# Editing a nanobody against a Thermotogae Roadblock/LAMTOR2 domain protein

A helical surface that mixes hydrophobic side chains with charged ones asks two things of a binder: cover the nonpolar patch, and compensate each charge that loses water in the process. That is the problem on this Roadblock/LAMTOR2 domain-containing protein from Thermotogae, where leucines and valines lie among basic residues, histidines and a few carboxylates.

Target sequence: MDKLNRDKLESIATKVESLGEDVGLLLRLADTNGRSYGSPLPAEIPELIIALAKSTRSRSSTTIGKDMVYALPVFIEGETLIVIIYGEVREDHSFRLIKHVLERSMV

Starting nanobody (VHH): DVQLQASGGGSVQAGGSLRLSCVASQNIEDFDYMGWYRQVPGSQRERVALIFDRYTIYAGSVEGRFTISRDNAKNSIYLQMNNLKPEDSAVYYCRARSDRTYWGQGTQVTVSS

In silico complex, binder last:
Amino acid sequence: MDKLNRDKLESIATKVESLGEDVGLLLRLADTNGRSYGSPLPAEIPELIIALAKSTRSRSSTTIGKDMVYALPVFIEGETLIVIIYGEVREDHSFRLIKHVLERSMV
Amino acid sequence: DVQLQASGGGSVQAGGSLRLSCVASQNIEDFDYMGWYRQVPGSQRERVALIFDRYTIYAGSVEGRFTISRDNAKNSIYLQMNNLKPEDSAVYYCRARSDRTYWGQGTQVTVSS
Repeated sequence: MDKLNRDKLESIATKVESLGEDVGLLLRLADTNGRSYGSPLPAEIPELIIALAKSTRSRSSTTIGKDMVYALPVFIEGETLIVIIYGEVREDHSFRLIKHVLERSMV
Repeated sequence: DVQLQASGGGSVQAGGSLRLSCVASQNIEDFDYMGWYRQVPGSQRERVALIFDRYTIYAGSVEGRFTISRDNAKNSIYLQMNNLKPEDSAVYYCRARSDRTYWGQGTQVTVSS
């Protein structure tokens, strides 16, 4: 019933980008169809890693050139969204922080 | 009207230890995360350590030497700083994040060679 509208998705995207600044990672918000919200993606990503993240409910990753990119599924208000992470994540706890902040605060 | 009070800074010789404390004016379980940042004059504040839920994140330059901890009953977080180096000299700030960011006033840490 309560679907995430565009205004809400843009608000979530702003929070995602701010969190990235706090932890030193470049973060963007997308849906499971690859549509992005907030600031433009700095590089297009393969649809496969979004599809894998959706189907496995687990983060997926690839490289674009020599750079790491991750797709991290988050569950907000009954919907699955994707946090796209550009850059090497050196601590697994960074993924946990992203989920903790976004899934906890949006409930 | 969230207030964070940091304390415990001081001067020590290289190799020494200090323990910073930060007391919040509200229940710290209400924040998404808390942490310590530091700043030298002319630079941006840099993340030192974050704590959330049962997890912690450290800057690479302090990992293995610094430990962040939390005491919910005292609405406090702490930073145990061991094996201090001159490069650790800075003003240390406590931070709490929810729908907005709250900063404490800084506490100076000075490490002499």

Numbering runs sequentially along each chain, not by an antibody scheme. The site spans two helical stretches of the target, Lys15 to Val23 and His93 to Ser105. At the start, the binder's CDR3 meets the first, CDR2 meets the second, and CDR1 bridges them. All structures and outcomes here are computed, and none has been checked by experiment. Each round edits the working design, the best so far, and is judged against it.

## Round 1: Ile57→Leu

Binder Ile57, in CDR2, rests against target His93 and Leu97. Changing it to leucine is predicted to be tolerated, with no clear gain, so isoleucine stays. Leucine keeps both contacts and also reaches target Glu91 and Ser94, suggesting that either isomer covers this patch adequately.

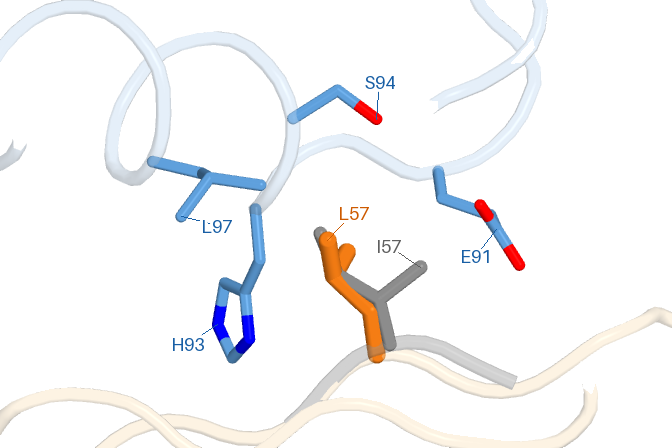
Ile57→Leu, with the old side chain in gray, the new one in orange, and target Glu91, His93, Ser94 and Leu97 in blue. These views use one predicted model apiece and draw its polar contacts as dashes; the text follows the consensus of the predictions, so the two can differ.

## Round 2: Tyr55→Gln/Tyr58→Asn

Two CDR2 tyrosines become amides. Tyr55 lies against target His93 and Arg96 and hydrogen-bonds to the arginine, while Tyr58 only grazes target Glu91. The pair is predicted to impair binding. The variant cannot be placed reliably on the target. Lost ring packing is a plausible cause, but the two edits cannot be separated.

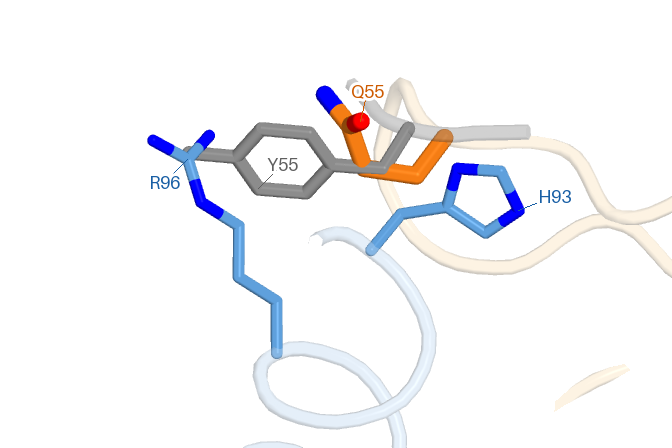
Tyr55→Gln beside target His93 and Arg96.

## Round 3: Leu50→Lys

Lysine replaces CDR2 Leu50, which brushes target Val23 and Leu97. This is expected to reduce affinity sharply, and no dependable pose emerges. Light as the original contact is, it faces hydrophobic residues, where an ammonium group would probably be costly to bury.

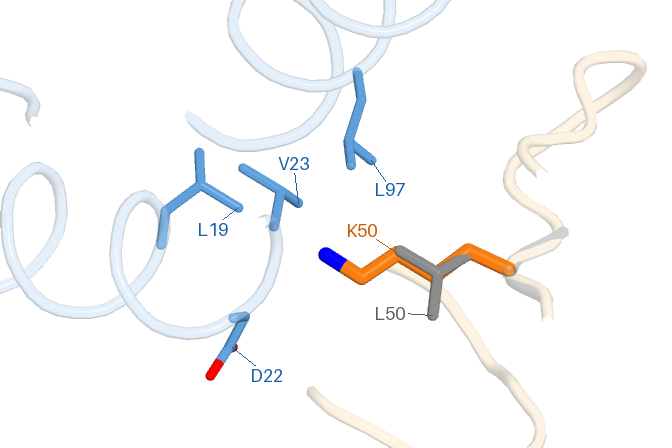
Leu50→Lys laid onto the earlier design's pose, with target Leu19, Asp22, Val23 and Leu97.

## Round 4: Tyr33→Leu

CDR1 Tyr33 spans both helices, touching target Leu19, Asp22, Leu97 and Val101 and hydrogen-bonding to Asp22. Leucine here is predicted to destabilize the complex severely. The binding geometry becomes uncertain, likely because leucine supplies neither the broad ring nor the hydroxyl.

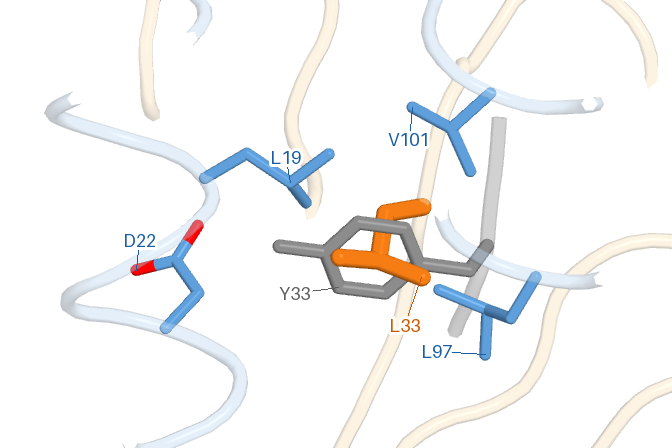
Tyr33→Leu among target Leu19, Asp22, Leu97 and Val101.

## Round 5: Phe31→Ser/Tyr55→Phe

CDR1 Phe31, whose backbone hydrogen-bonds to target Arg104, becomes serine, while binder Tyr55, against target His93 and Arg96, loses its hydroxyl. The variant underperforms in silico and has no well-defined pose. Losing the hydrogen bond to Arg96 could be responsible, as could a loosened CDR1.

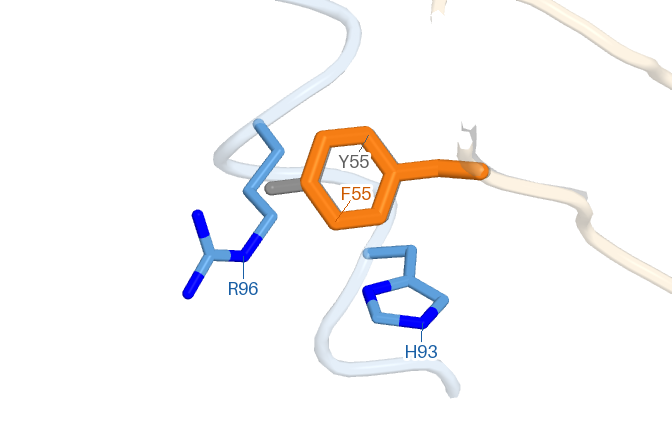
Tyr55→Phe next to target His93 and Arg96.

## Round 6: Leu50→Pro

Binder Leu50, at the edge of target Val23 and Leu97, now becomes proline. The edit is predicted to be damaging, and the complex is not modelled with confidence. Proline removes a backbone NH and may distort the strand; like lysine, it also gives up leucine's nonpolar reach.

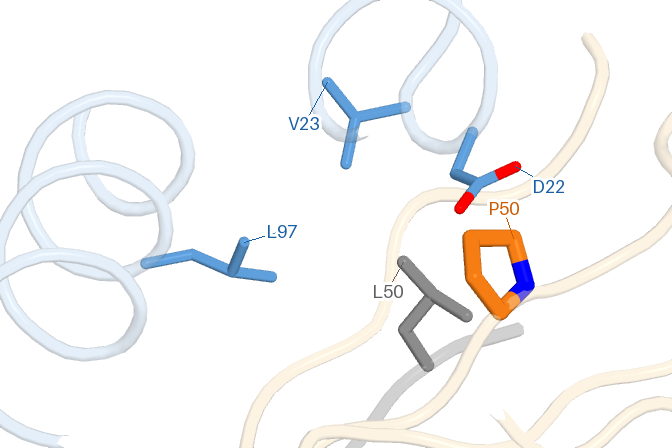
Leu50→Pro near target Asp22, Val23 and Leu97.

## Round 7: Tyr55→Thr

Threonine replaces binder Tyr55, the partner of target His93 and Arg96. On its own, this is predicted to impair binding. There is no trustworthy pose to inspect, but a short side chain presumably cannot reach the surface that the ring covers, even with a hydroxyl of its own.

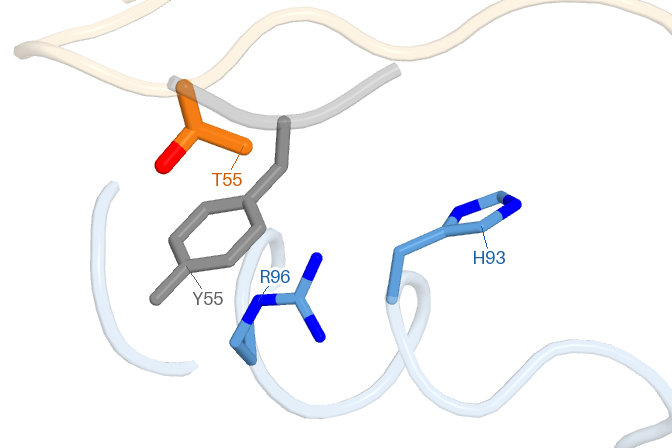
Tyr55→Thr with target His93 and Arg96.

## Round 8: Phe52→Gln

CDR2 Phe52 sits against target Arg96, Leu97 and His100. Glutamine in its place is predicted to improve binding, and this variant becomes the working design.

Gln52 lies farther along the target helix, on His100, Val101 and Arg104. Binder Leu50 settles against target Asp22 and Leu97, and framework Arg47 hydrogen-bonds to the Asp22 backbone. In exchange, binder Asp32 gives up its contacts with target His100, Val101 and Arg104. A flexible amide may suit this partly polar surface better than a rigid ring, letting the nanobody reseat itself.

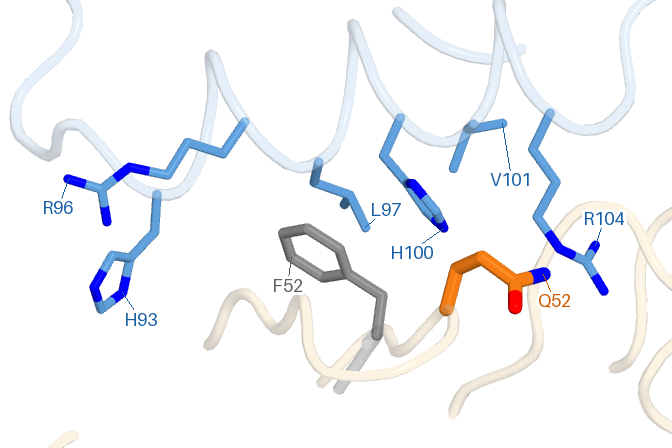
Phe52→Gln along target His93, Arg96, Leu97, His100, Val101 and Arg104.

## Round 9: Phe31→Tyr/Arg95→Gly

Binder Phe31, bonded through its backbone to target Arg104, gains a hydroxyl, and CDR3 Arg95, salt-bridged to target Asp22, becomes glycine. Together they are expected to reduce affinity. Tyr31 keeps the backbone bond, but Gly95 makes no lasting contact, and binder Leu50 leaves target Leu97. Binder Tyr37 picks up a hydrogen bond to Asp22, perhaps a poor substitute for a charged partner, though neither edit is isolated.

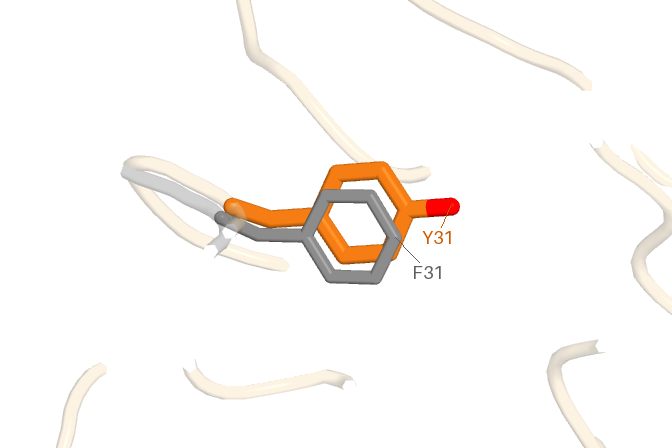
Phe31→Tyr, with no target residue close enough to be drawn.

## Round 10: Tyr33→Phe

This edit removes only the hydroxyl of binder Tyr33, which now contacts target Leu19, Asp22 and Val101 and still hydrogen-bonds to Asp22. It is predicted to be highly damaging, leaving no reliable pose. Since leucine also fares badly, hydrophobic bulk seems insufficient: the carboxylate probably needs a donor here.

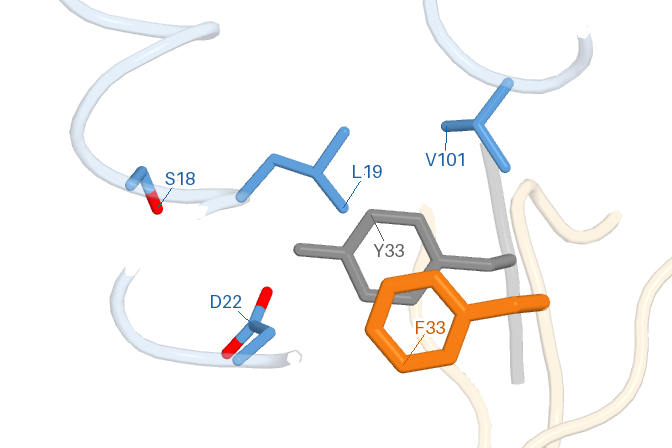
Tyr33→Phe among target Ser18, Leu19, Asp22 and Val101.

## Round 11: Arg54→Glu/Ser98→Asp

CDR2 Arg54 and CDR3 Ser98, neither in persistent contact with the target, both become acidic. The combination is expected to enhance affinity, and both edits are carried forward.

The new side chains make no persistent contact either. Instead, binder Arg97 regains the salt bridge to target Asp22 seen at the start, and binder Asp99 forms one with target Lys15. A more negative binder may complement this largely basic site, or CDR3 may be better arranged. Neither edit can be credited alone.

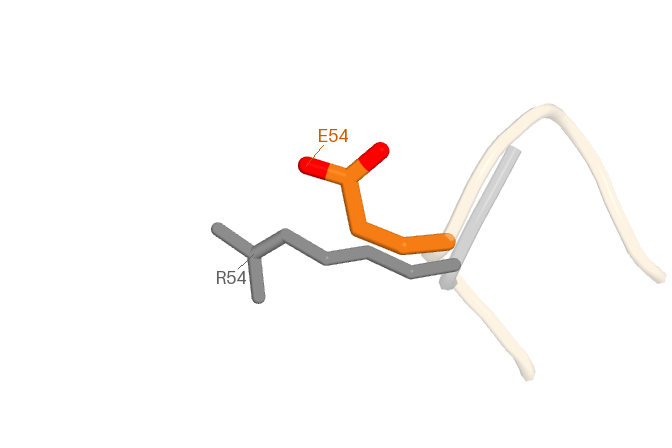
Arg54→Glu, with no target residue near enough to show.

## Round 12: Ile57→Phe

Binder Ile57, now nestled against target Val23, His93 and Leu97, is enlarged to phenylalanine. The result underperforms the working design in silico. The ring keeps Val23 and Leu97 but trades His93 for target Ser94. Given that leucine is tolerated, this spot appears to prefer a medium aliphatic side chain.

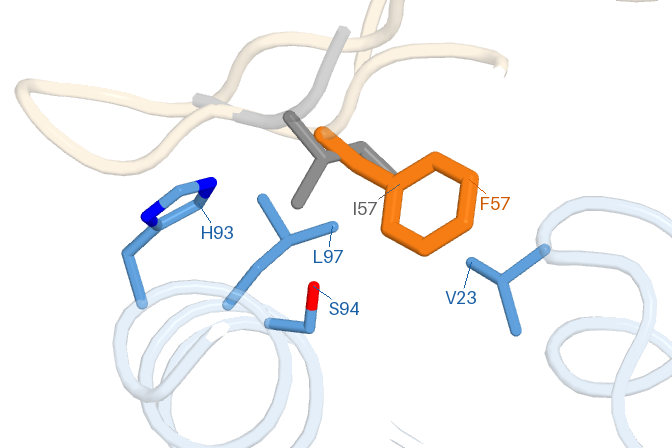
Ile57→Phe against target Val23, His93, Ser94 and Leu97.

## Round 13: Tyr55→Val/Arg95→Ala

Binder Tyr55 now lies across target Arg96, Leu97 and His100, while binder Arg95 pairs with target Asp22. Shortening them to valine and alanine is predicted to destabilize the complex greatly. No convincing pose remains, possibly because the binder loses a hold on each helix at once.

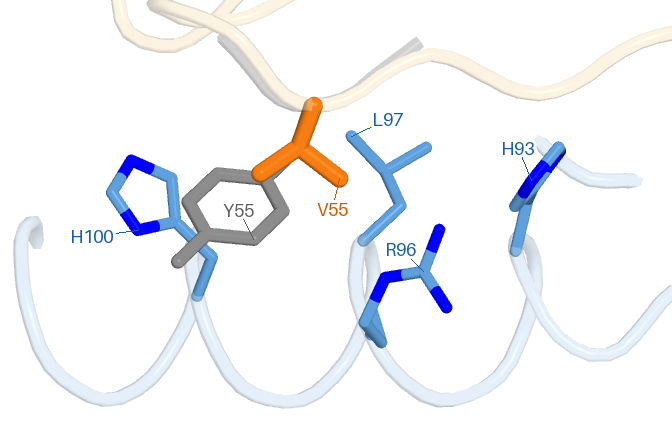
Tyr55→Val facing target His93, Arg96, Leu97 and His100.

## Round 14: Thr101→Val

The binder's Thr101, in CDR3, has no stable contact with the target, and valine swaps its hydroxyl for a methyl. The edit is predicted to be advantageous and joins the working design. The valine also stays off the target, and the only contact change is that binder Leu50 leaves target Leu97. The contacts do not explain this gain.

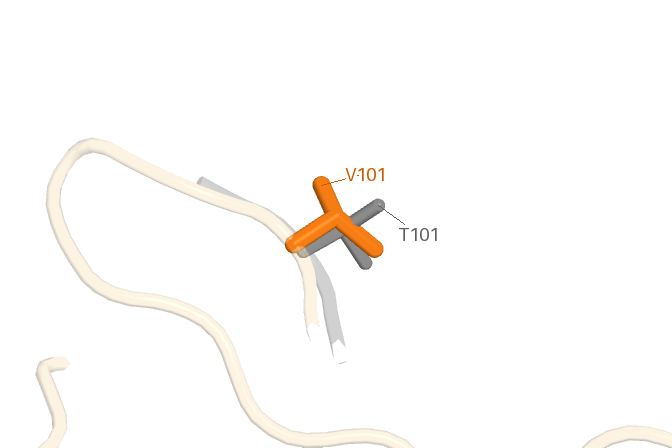
Binder Thr101→Val, with no target residue within drawing range.

## Round 15: Tyr33→Phe/Asp99→Ile

Binder Tyr33, hydrogen-bonded to target Asp22, becomes phenylalanine, and CDR3 Asp99, paired with target Lys15, becomes isoleucine. This is predicted to impair binding severely. Phe33 still touches target Leu19, Asp22 and Val101, but both polar links vanish, and binder Asp32 slips off target Ser105. The retained packing again points to the hydroxyl, while the added cost of Ile99 is unknown.

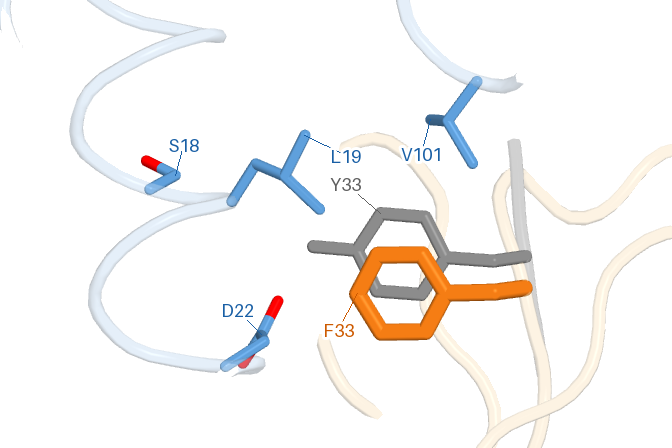
Tyr33→Phe with target Ser18, Leu19, Asp22 and Val101.

## Round 16: Tyr55→Val

Valine alone replaces binder Tyr55 over target Arg96, Leu97 and His100. The change is expected to reduce affinity. Valine touches the same residues and binder Leu50 regains Leu97, but binder Phe31 loses its backbone bond to target Arg104, which now has the like charge of binder Arg70 nearby. The binder may be shifting to keep a shorter side chain in contact.

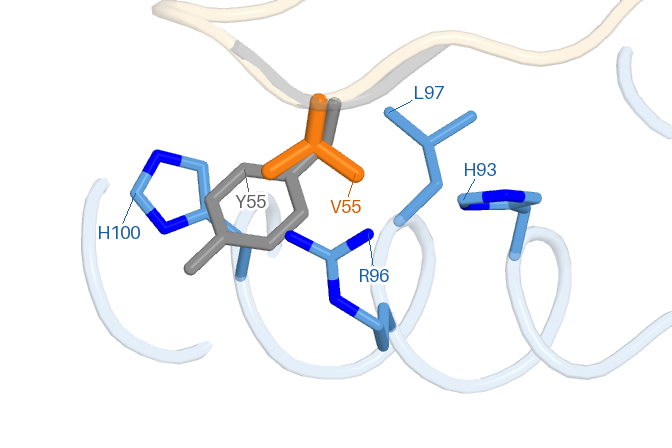
Tyr55→Val over target His93, Arg96, Leu97 and His100.

## Round 17: Tyr55→Asn

Binder Tyr55, on that same target patch of Arg96, Leu97 and His100, becomes asparagine. In silico, the variant underperforms by a wide margin. Asn55 hydrogen-bonds to Arg96 and His100 and touches Leu97, yet binder Phe31 and Gln52 both lose target Arg104, and binder Asp32 loses target Ser105. New hydrogen bonds apparently cannot repay the missing ring and the disturbance farther along the helix.

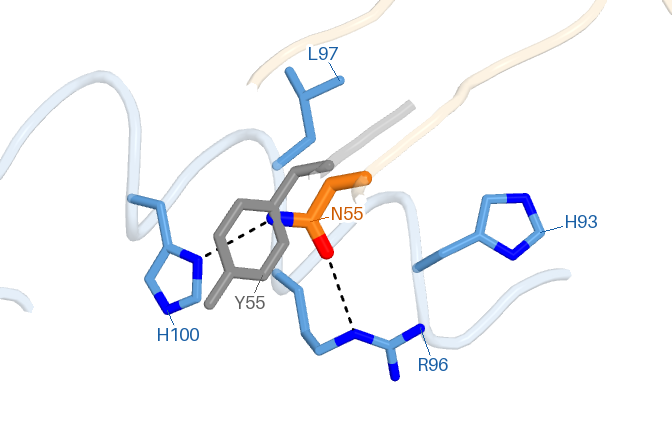
Tyr55→Asn beside target His93, Arg96, Leu97 and His100.

## The final design and what the target wants

The best design carries Phe52→Gln/Arg54→Glu/Ser98→Asp/Thr101→Val. It far outperforms the starting nanobody in silico, and its interface is modelled with confidence.

Final sequence: DVQLQASGGGSVQAGGSLRLSCVASQNIEDFDYMGWYRQVPGSQRERVALIQDEYTIYAGSVEGRFTISRDNAKNSIYLQMNNLKPEDSAVYYCRARDDRVYWGQGTQVTVSS

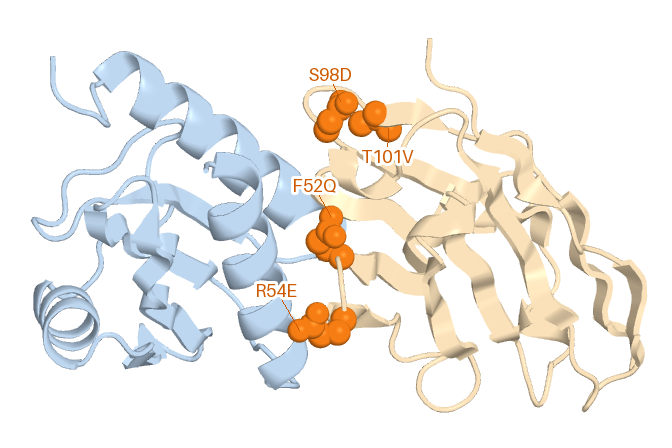
The final complex, with the target in pale blue, the binder in pale orange, and side chains that differ from the start as orange spheres.

On the first helix, the predictions favor surrounding target Asp22 with donors and positive charge: the hydroxyl of binder Tyr33, whose ring also covers target Leu19 and Val101, and binder Arg95 and Arg97. Target Lys15 takes acidic partners, binder Asp32 and Asp99.

On the second helix, they favor tyrosine at binder position 55 across target Arg96, Leu97 and His100, and glutamine over phenylalanine at 52. Target Arg104 is held by binder Asp53 and the backbone of binder Glu29 and Phe31. Around target Val23, medium aliphatic side chains fare best: leucine at binder position 50, and isoleucine or leucine at 57. Outside direct contact, the acidic pair at binder positions 54 and 98 and valine at 101 are favored, for less certain reasons.

The predictions argue against removing the hydroxyl at binder position 33, shrinking 55, putting lysine or proline at 50, or placing phenylalanine at 57. They also disfavor stripping the charge from binder Arg95 or Asp99, although that evidence comes only from paired edits.